Interviewer: This site on a cupin domain-containing protein from Brucella mixes glutamates, a lysine and a glutamine with small hydrophobic patches. A binder has to cover the greasy parts while compensating polar groups for the water they lose.

The target is: MTDMELQIGGVIEAPGFRGTVLGCLEAGAVVIEAEINGEIEAHVSHNTEVAVLLSGCMRVVMQGEERLFRVGEFVIIPKGVEHAVVAEIPSRLLLIGAMD

The starting antibody Fv is: VH: DVQLQESGPSLVKPSQTLSLTCSVTGDTIRYLSWSWIRKFPGNRLEYMGYVRKRRPNVYNPSLKSRISITRDTSKNQYYLDLNSVTTEDTATYYCANLALDYWGQGTLVTVSA VL: DIVLTQSPATLSVTPGNSVSLSCRASQSIKDELHWYQQKSHESPRLLIKYASTRMSGIPSRFRGRGRGTRFRLSINSVETEDFGMYFCQQSDDYPLTFGGGTKLEIK

Folding the sequences together gives this model.
């Protein structure tokens, strides 16, 4: 995911991902509602992120771990950890973390 | 958890190709990026490059076109090929993940006539 | 390439005393500096990532600090298992590069 500074209502797009900034928190953290579909290519988070699954299903691949997440479950992706996400069906999630 | 193990010849003649295998267990190599690093006599570490799923590999410019890193997801292995070796390629070779927090044990490769 | 200069090259210390190792980058690398320990006949072990974040299982006597071009690794009350080589490594730009190392040895 590319680091960006965004304002409420701003849109972030990447292959398999479309997110809308819903709010801003202290220290540059933002809350994003995102739609994902298919594979989001492996990348490294430059800040710790939390992803909460709102609908659909997603599989998250991190070093040594591959987990399927159901609605209401969440994952913490620590800073510096390479991860990929696979959504076999269109899925929605809430992302919380600093974007730089 | 994740374990990486290098394998290959310990002796290679000058001008030949050095070929190593990294076997990964406890994780699939299918989605993530995987690196090779080497340590020369005298404790100098050199990052060689990594292989990734969809984009071109990233290689250290110092190795120019001599290096190739490939993978075989069905075997859960990835490979190093270093062409036209000289005695200056004598080093301990390590496989590792992209973040360099999981390392193999390393394998010493000596380039000698 | 980003050059990392470690000093001193060798640091002799009596167990129980504290030490500080230095790593200087040839340009700003923000917080993209990581510290490794390597003992004889072992692979490198990541101690600290992103200048100050200690990896799981690393004793609290290891502390990293710094940002920009100047970074330090402190080891409070050195224990006998701490002797060996220490390397810094940057991830701000490719190729990734390592410092030349500091040898921590018993005095």
């Amino acid at each position: 995911m590319t680091d960006m500074e965004l304002q409420i209502g701003g849109v972030i797009e990447a292959p398999g991902f479309r997110g809308t900034v819903l709010g801003c928190l202290e220290a540059g953290a933002v809350v994003i509602e995102a739609e994902i579909n298919g594979e989001i290519e492996a990348h490294v988070s430059h800040n710790t992120e939390v992803a909460v699954l709102l609908s659909g299903c997603m599989r998250v691949v991190m070093q040594g771990e591959e987990r399927l997440f159901r609605v209401g479950e969440f994952v913490i992706i620590p800073k510096g950890v390479e991860h990929a996400v696979v959504a076999e069906i269109p899925s929605r999630l809430l992302l919380i973390g600093a974007m730089d | 958890d994740v374990q990486l193990q290098e394998s290959g010849p310990s002796l290679v003649k000058p001008s030949q190709t050095l070929s190593l295998t990294c076997s990964v267990t406890g994780d699939t190599i299918r989605y993530l990026s995987w690196s090779w690093i080497r340590k020369f006599p005298g404790n100098r570490l050199e990052y060689m490059g990594y292989v990734r799923k969809r984009r071109p590999n990233v290689y250290n410019p110092s190795l120019k076109s001599r290096i190739s890193i490939t993978r075989d997801t069905s075997k859960n292995q990835y490979y190093l090929d270093l062409n036209s070796v000289t005695t200056e390629d004598t080093a301990t070779y390590y496989c590792a993940n992209l973040a360099l927090d999981y390392w193999g044990q390393g394998t010493l490769v000596t380039v000698s006539a | 390439d980003i050059v990392l200069t470690q000093s001193p090259a060798t640091l002799s210390v009596t167990p129980g005393n504290s030490v500080s190792l230095s790593c200087r980058a040839s340009q700003s690398i923000k917080d993209e500096l990581h510290w490794y320990q390597q003992k004889s006949h072992e692979s490198p072990r990541l101690l600290i990532k992103y200048a100050s974040t200690r990896m799981s299982g690393i004793p609290s006597r290891f502390r990293g600090r710094g940002r920009g071009t100047r970074f330090r690794l402190s080891i409070n009350s050195v224990e006998t298992e701490d002797f060996g080589m220490y390397f810094c490594q940057q991830s701000d730009d490719y190729p990734l590069t390592f410092g030349g190392g500091t040898k921590l040895e018993i005095k």

Designer: Every structure and outcome here comes from a prediction model, so real binding may differ. Numbering runs sequentially along each chain, with binder residues marked VH or VL.

Interviewer: What does VH S33->Y do?

Designer: Predicted affinity falls sharply. VH S33 hydrogen-bonds to target E82 through both backbone and side chain. The variant has no reliable pose, possibly because a bulky ring cannot fit where the small hydroxyl sits.

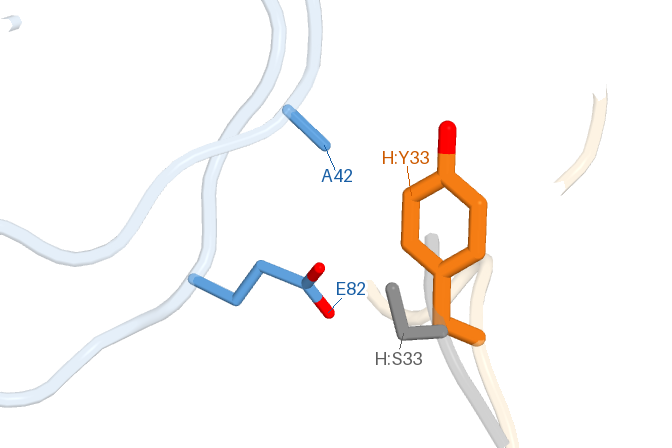
VH S33->Y is overlaid on the earlier pose near target A42 and E82, with the old side chain gray, the new one orange and target residues blue. Each close-up shows one of several predicted models, with close polar atoms joined by dashes; a bond that most other predictions lack is treated as absent in the text.

Interviewer: And VH S33->N + VH K53->R + VH L98->N?

Designer: It badly underperforms the start in silico. Originally, VH S33 and VH L98 contact target E82, while VH K53 forms a salt bridge with target E39. The new contacts are uncertain, and no single replacement can be blamed.

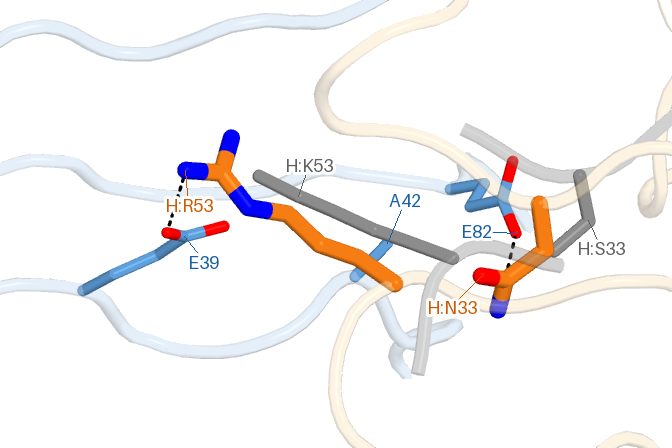
VH K53->R and VH S33->N appear with target E39, A42 and E82.

Interviewer: What about VH Y31->W + VH K53->N + VH R55->Y?

Designer: This is predicted to bind better and becomes the best design so far. In CDR-H1, VH W31 covers target E39, V61 and V86 as tyrosine did, perhaps more fully. VH N53 gives up the salt bridge to target E39, and VH Y55 still rests against target E41. New salt bridges join VH R30 to target E39 and VH R52 to target E41, which may compensate.

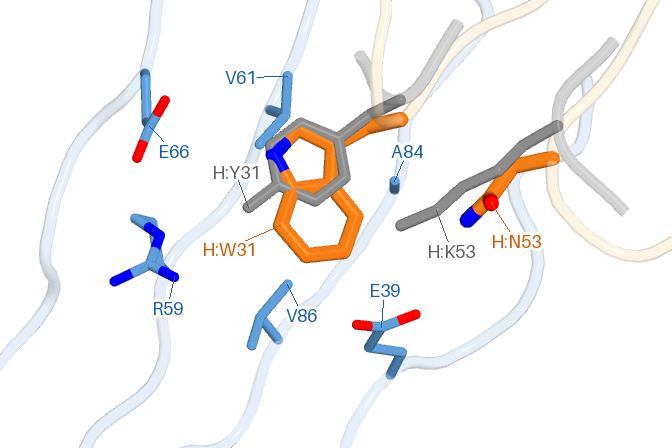
VH Y31->W and VH K53->N are shown with target E39, V61 and V86.

Interviewer: On that background, how does VH N53->R + VL D31->W fare?

Designer: The modelled interaction gets much weaker, with no dependable pose. VH N53 only grazes target E39, but VL D31 forms a salt bridge with target K79. Tryptophan cannot supply that charge, which is one plausible cause.

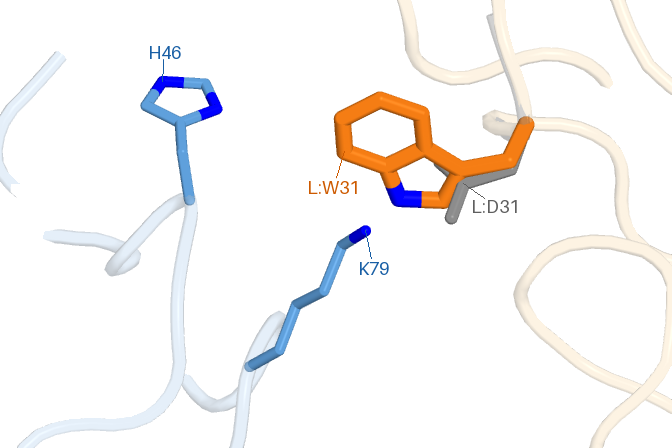
VL D31->W is overlaid on the earlier pose beside target H46 and K79.

Interviewer: What happens with VH L32->R + VH Y102->L + VL D31->E?

Designer: It is expected to hurt greatly. VH L32 nestles among target V61, M62, Q63, E82 and H83, VH Y102 lies against target Q63, and VL D31 pairs with target K79. The variant cannot be placed reliably. Arginine may fit the leucine's niche poorly, though the other replacements could also matter.

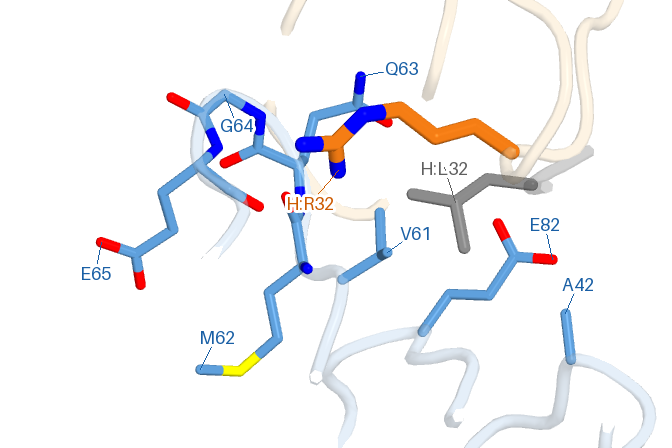
VH L32->R is laid onto the earlier pose among target V61, M62, Q63 and E82.

Interviewer: And VH N97->R + VL E32->D?

Designer: Predicted binding is far worse. VH N97 in CDR-H3 hydrogen-bonds to target Q63, whereas VL E32 hardly reaches target H46. Swapping a compact amide for a long cation is the likelier problem, but there is no trustworthy pose to confirm it.

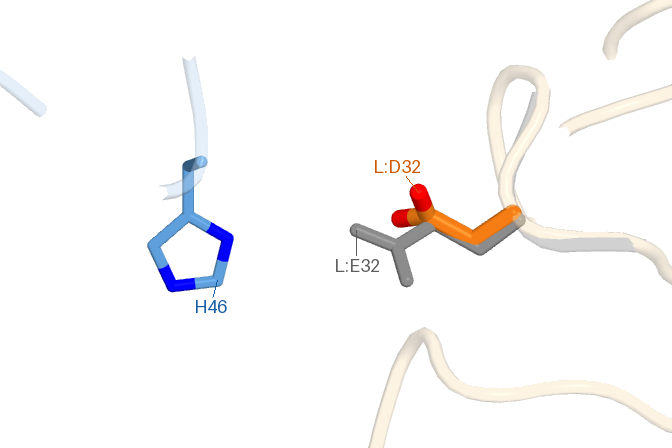
VL E32->D is overlaid on the earlier pose next to target H46.

Interviewer: How about VH L98->H + VL Y50->M?

Designer: Predicted affinity drops steeply. VH L98 leans on target E82, and VL Y50 covers target K79 and G80. A flat ring may suit that glycine-containing surface better than flexible methionine, but the new geometry is unresolved and the replacements cannot be separated.

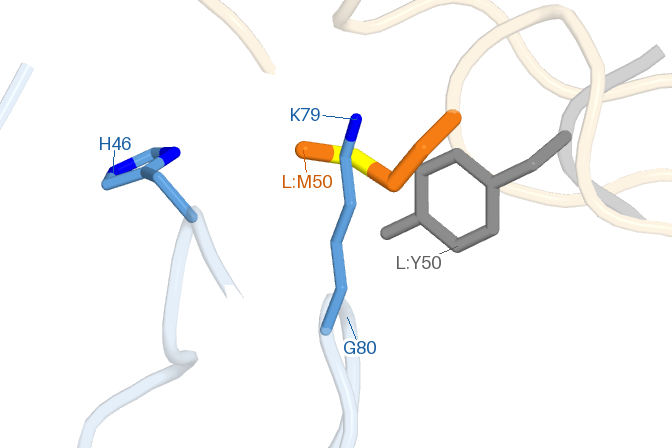
VL Y50->M appears with target H46, K79 and G80.

Interviewer: What comes of VH W31->F + VH Y55->F?

Designer: It underperforms in silico. VH F31 keeps target V61 but loses target E39 and V86, suggesting that the smaller ring cannot span the patch. VH F55 retains target E41 and adds target P15, and VH L98 reaches target V44. However, VH D27 loses its hydrogen bond to target Q63, and VH L32 leaves target M62 and Q63.

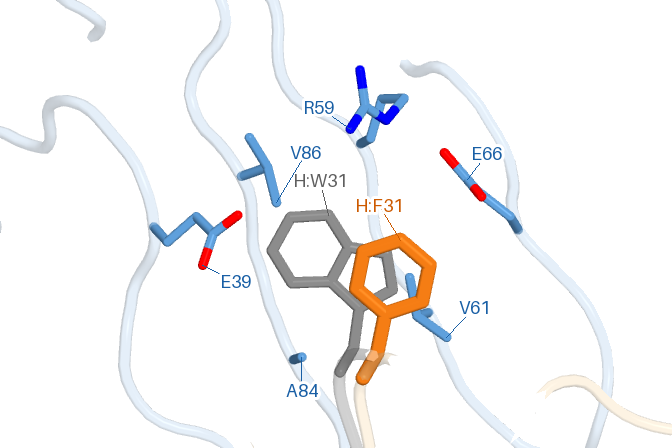
VH W31->F is shown against target E39, V61 and V86.

Interviewer: And VH D27->N + VH N53->S + VL Y50->T?

Designer: The modelled interaction gets weaker. VH N27 still bonds to the backbone of target G64, but neither it nor VH N97 hydrogen-bonds to target Q63. VH S53 gains a hydrogen bond to target E39 while VH R30 loses its salt bridge there. VL T50 touches target K79 but no longer target G80. The new bond apparently cannot repay those losses.

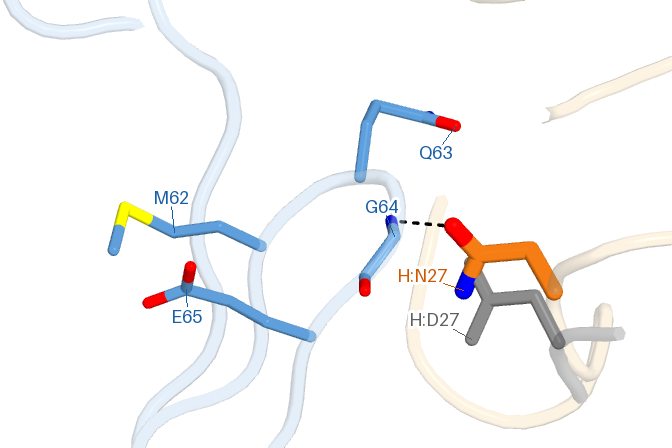
VH D27->N appears beside target Q63 and G64.

Interviewer: What does VH Y55->A + VH L98->R do?

Designer: Predicted affinity rises, and both replacements carry forward. Where leucine merely touched target E82, VH R98 adds a salt bridge and reaches target V44, offering both charge and an aliphatic stem. VH A55 stays against target E41, and the backbones of VH N53, R54 and A55 now hydrogen-bond to that glutamate, although VH R52 loses its salt bridge to it. Removing the ring may let CDR-H2 settle around the carboxylate, but either replacement could drive the gain.

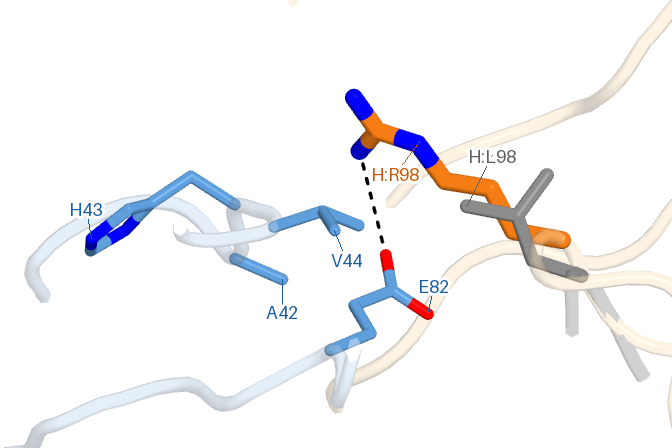
VH L98->R is shown with target V44 and E82.

Interviewer: From there, what about VH R30->A + VH A55->V + VH N97->F?

Designer: It is predicted to bind far worse, and its placement is uncertain. Alanine removes the charge that VH R30 offers target E39, and phenylalanine removes the amide that VH N97 offers target Q63. Branched valine might also disturb the backbone bond from VH A55 to target E41.

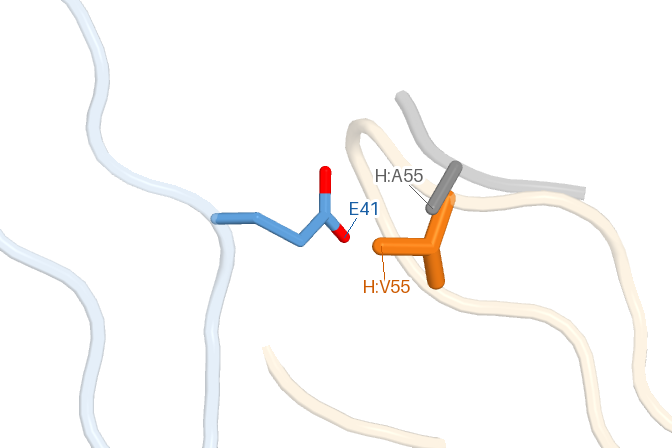
VH A55->V is laid onto the earlier pose beside target E41.

Interviewer: And VL D31->P alone?

Designer: That is expected to hurt severely. Proline cannot keep the salt bridge to target K79, and it may also distort CDR-L1. Without a reliable pose, lost charge and altered loop shape both remain possible causes.

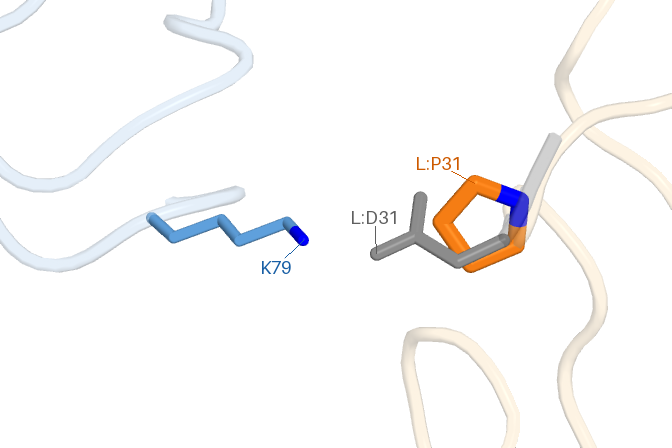
VL D31->P appears next to target K79.

Interviewer: How does VH D27->N + VH R30->N + VH Y102->M compare?

Designer: Predicted affinity falls. VH N27 touches target G64 but loses the hydrogen bonds to it and to target Q63. VH N30 gives up the salt bridge to target E39, and VH M102 only brushes target Q63, where tyrosine made firmer contact. VH L32 and VH W34 also leave that glutamine, and VH N53 loses a hydrogen bond to target E39. The loosening seems to spread beyond the replaced residues.

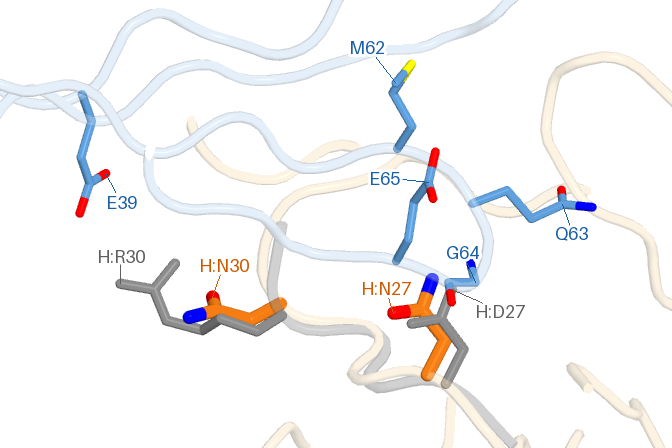
VH D27->N and VH R30->N are shown with target E39, Q63 and G64.

Interviewer: What about VH R54->K + VH N97->G?

Designer: In silico, it underperforms the best design so far. VH K54 preserves the arginine's contacts with target E39 and E41. VH G97 loses the hydrogen bond to target Q63, and VH W34 slips off that residue too, so the glycine is the likelier cause.

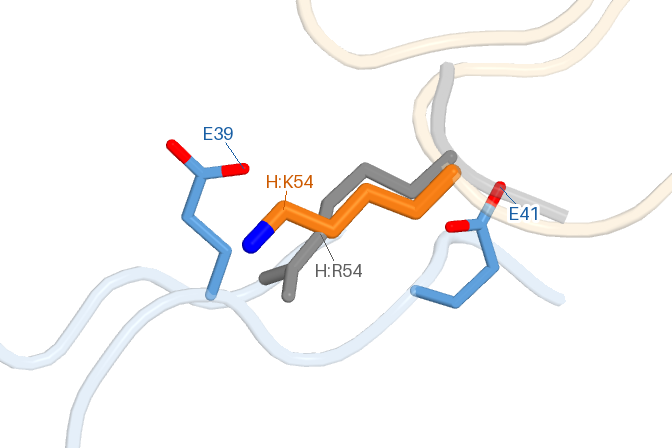
VH R54->K appears with target E39 and E41.

Interviewer: And VH A99->V?

Designer: The modelled interaction gets stronger, so this replacement is kept. Alanine scarcely reaches target G80, whereas VH V99 sits against target V44. As this is the only change, the gain belongs to it, probably through added hydrophobic contact.

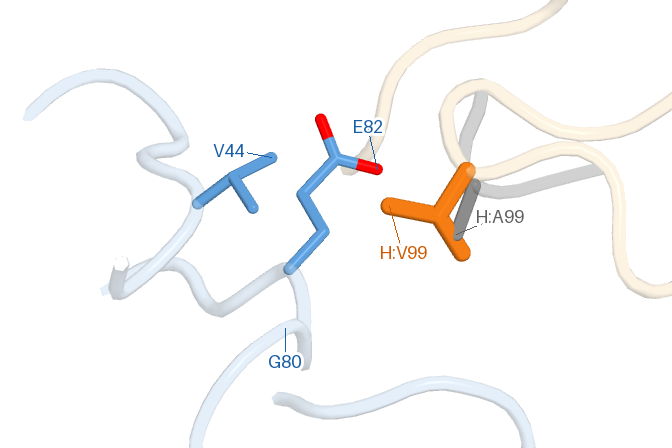
VH A99->V is shown with target V44, G80 and E82.

Interviewer: What happens with VH L32->V + VH R52->L?

Designer: Predicted binding is much worse, leaving no credible pose. VH L32 contacts target M62, Q63, E82 and H83, and VH R52 lies along target E41. Valine may be too short for the first role, while leucine removes a positive charge near an acid.

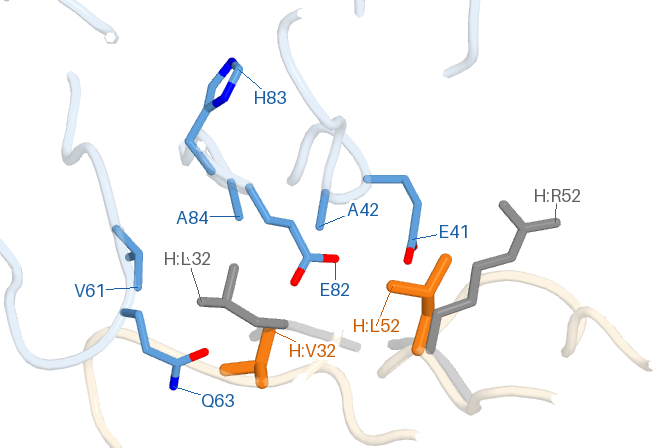
VH L32->V and VH R52->L are overlaid on the earlier pose near target E41, Q63, E82 and H83.

Interviewer: Which design comes out best overall?

Designer: The one carrying VH Y31->W + VH K53->N + VH R55->A + VH L98->R + VH A99->V. It is predicted to bind far better than the start, with a confidently modelled interface.

Its sequence is: VH: DVQLQESGPSLVKPSQTLSLTCSVTGDTIRWLSWSWIRKFPGNRLEYMGYVRNRAPNVYNPSLKSRISITRDTSKNQYYLDLNSVTTEDTATYYCANRVLDYWGQGTLVTVSA VL: DIVLTQSPATLSVTPGNSVSLSCRASQSIKDELHWYQQKSHESPRLLIKYASTRMSGIPSRFRGRGRGTRFRLSINSVETEDFGMYFCQQSDDYPLTFGGGTKLEIK

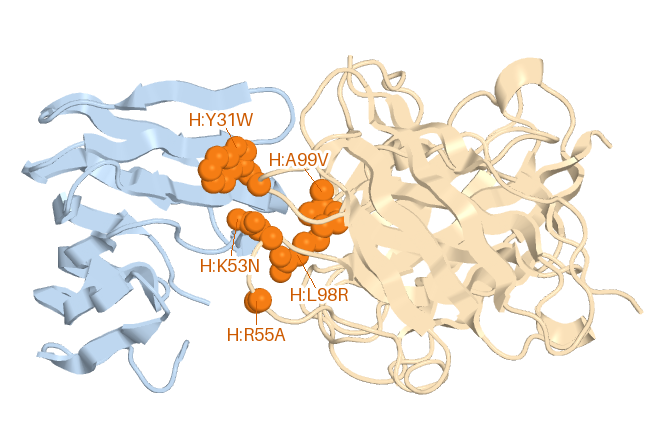
The whole final complex shows the target in pale blue, the binder in pale orange and side chains that differ from the start as orange spheres.

Interviewer: What does this target want from a binder?

Designer: The predictions favor a suitable partner for each charged group. Target E39 takes a salt bridge from VH R30 and a hydrogen bond from VH N53. Target E41 takes backbone hydrogen bonds from CDR-H2, with a small residue at VH 55. Target E82 pairs with small, polar VH S33 and cationic VH R98, and target K79 with acidic VL D31.

They also favor a broad aromatic at VH 31 over target V61 and V86, leucine at VH 32 against target M62 and H83, valine at VH 99 on target V44, and tyrosine at VL 50 over target K79 and G80. Target Q63 is held by hydrogen bonds from VH D27 and VH N97, with VH W34 and VH Y102 alongside.

The clearest things to avoid are a bulky ring at VH 33 and proline at VL 31, each predicted to be very costly alone. Stripping partners from target Q63, shrinking the ring at VH 31 and replacing VH L32 or VL Y50 also look unfavorable, though that evidence comes only from combined replacements.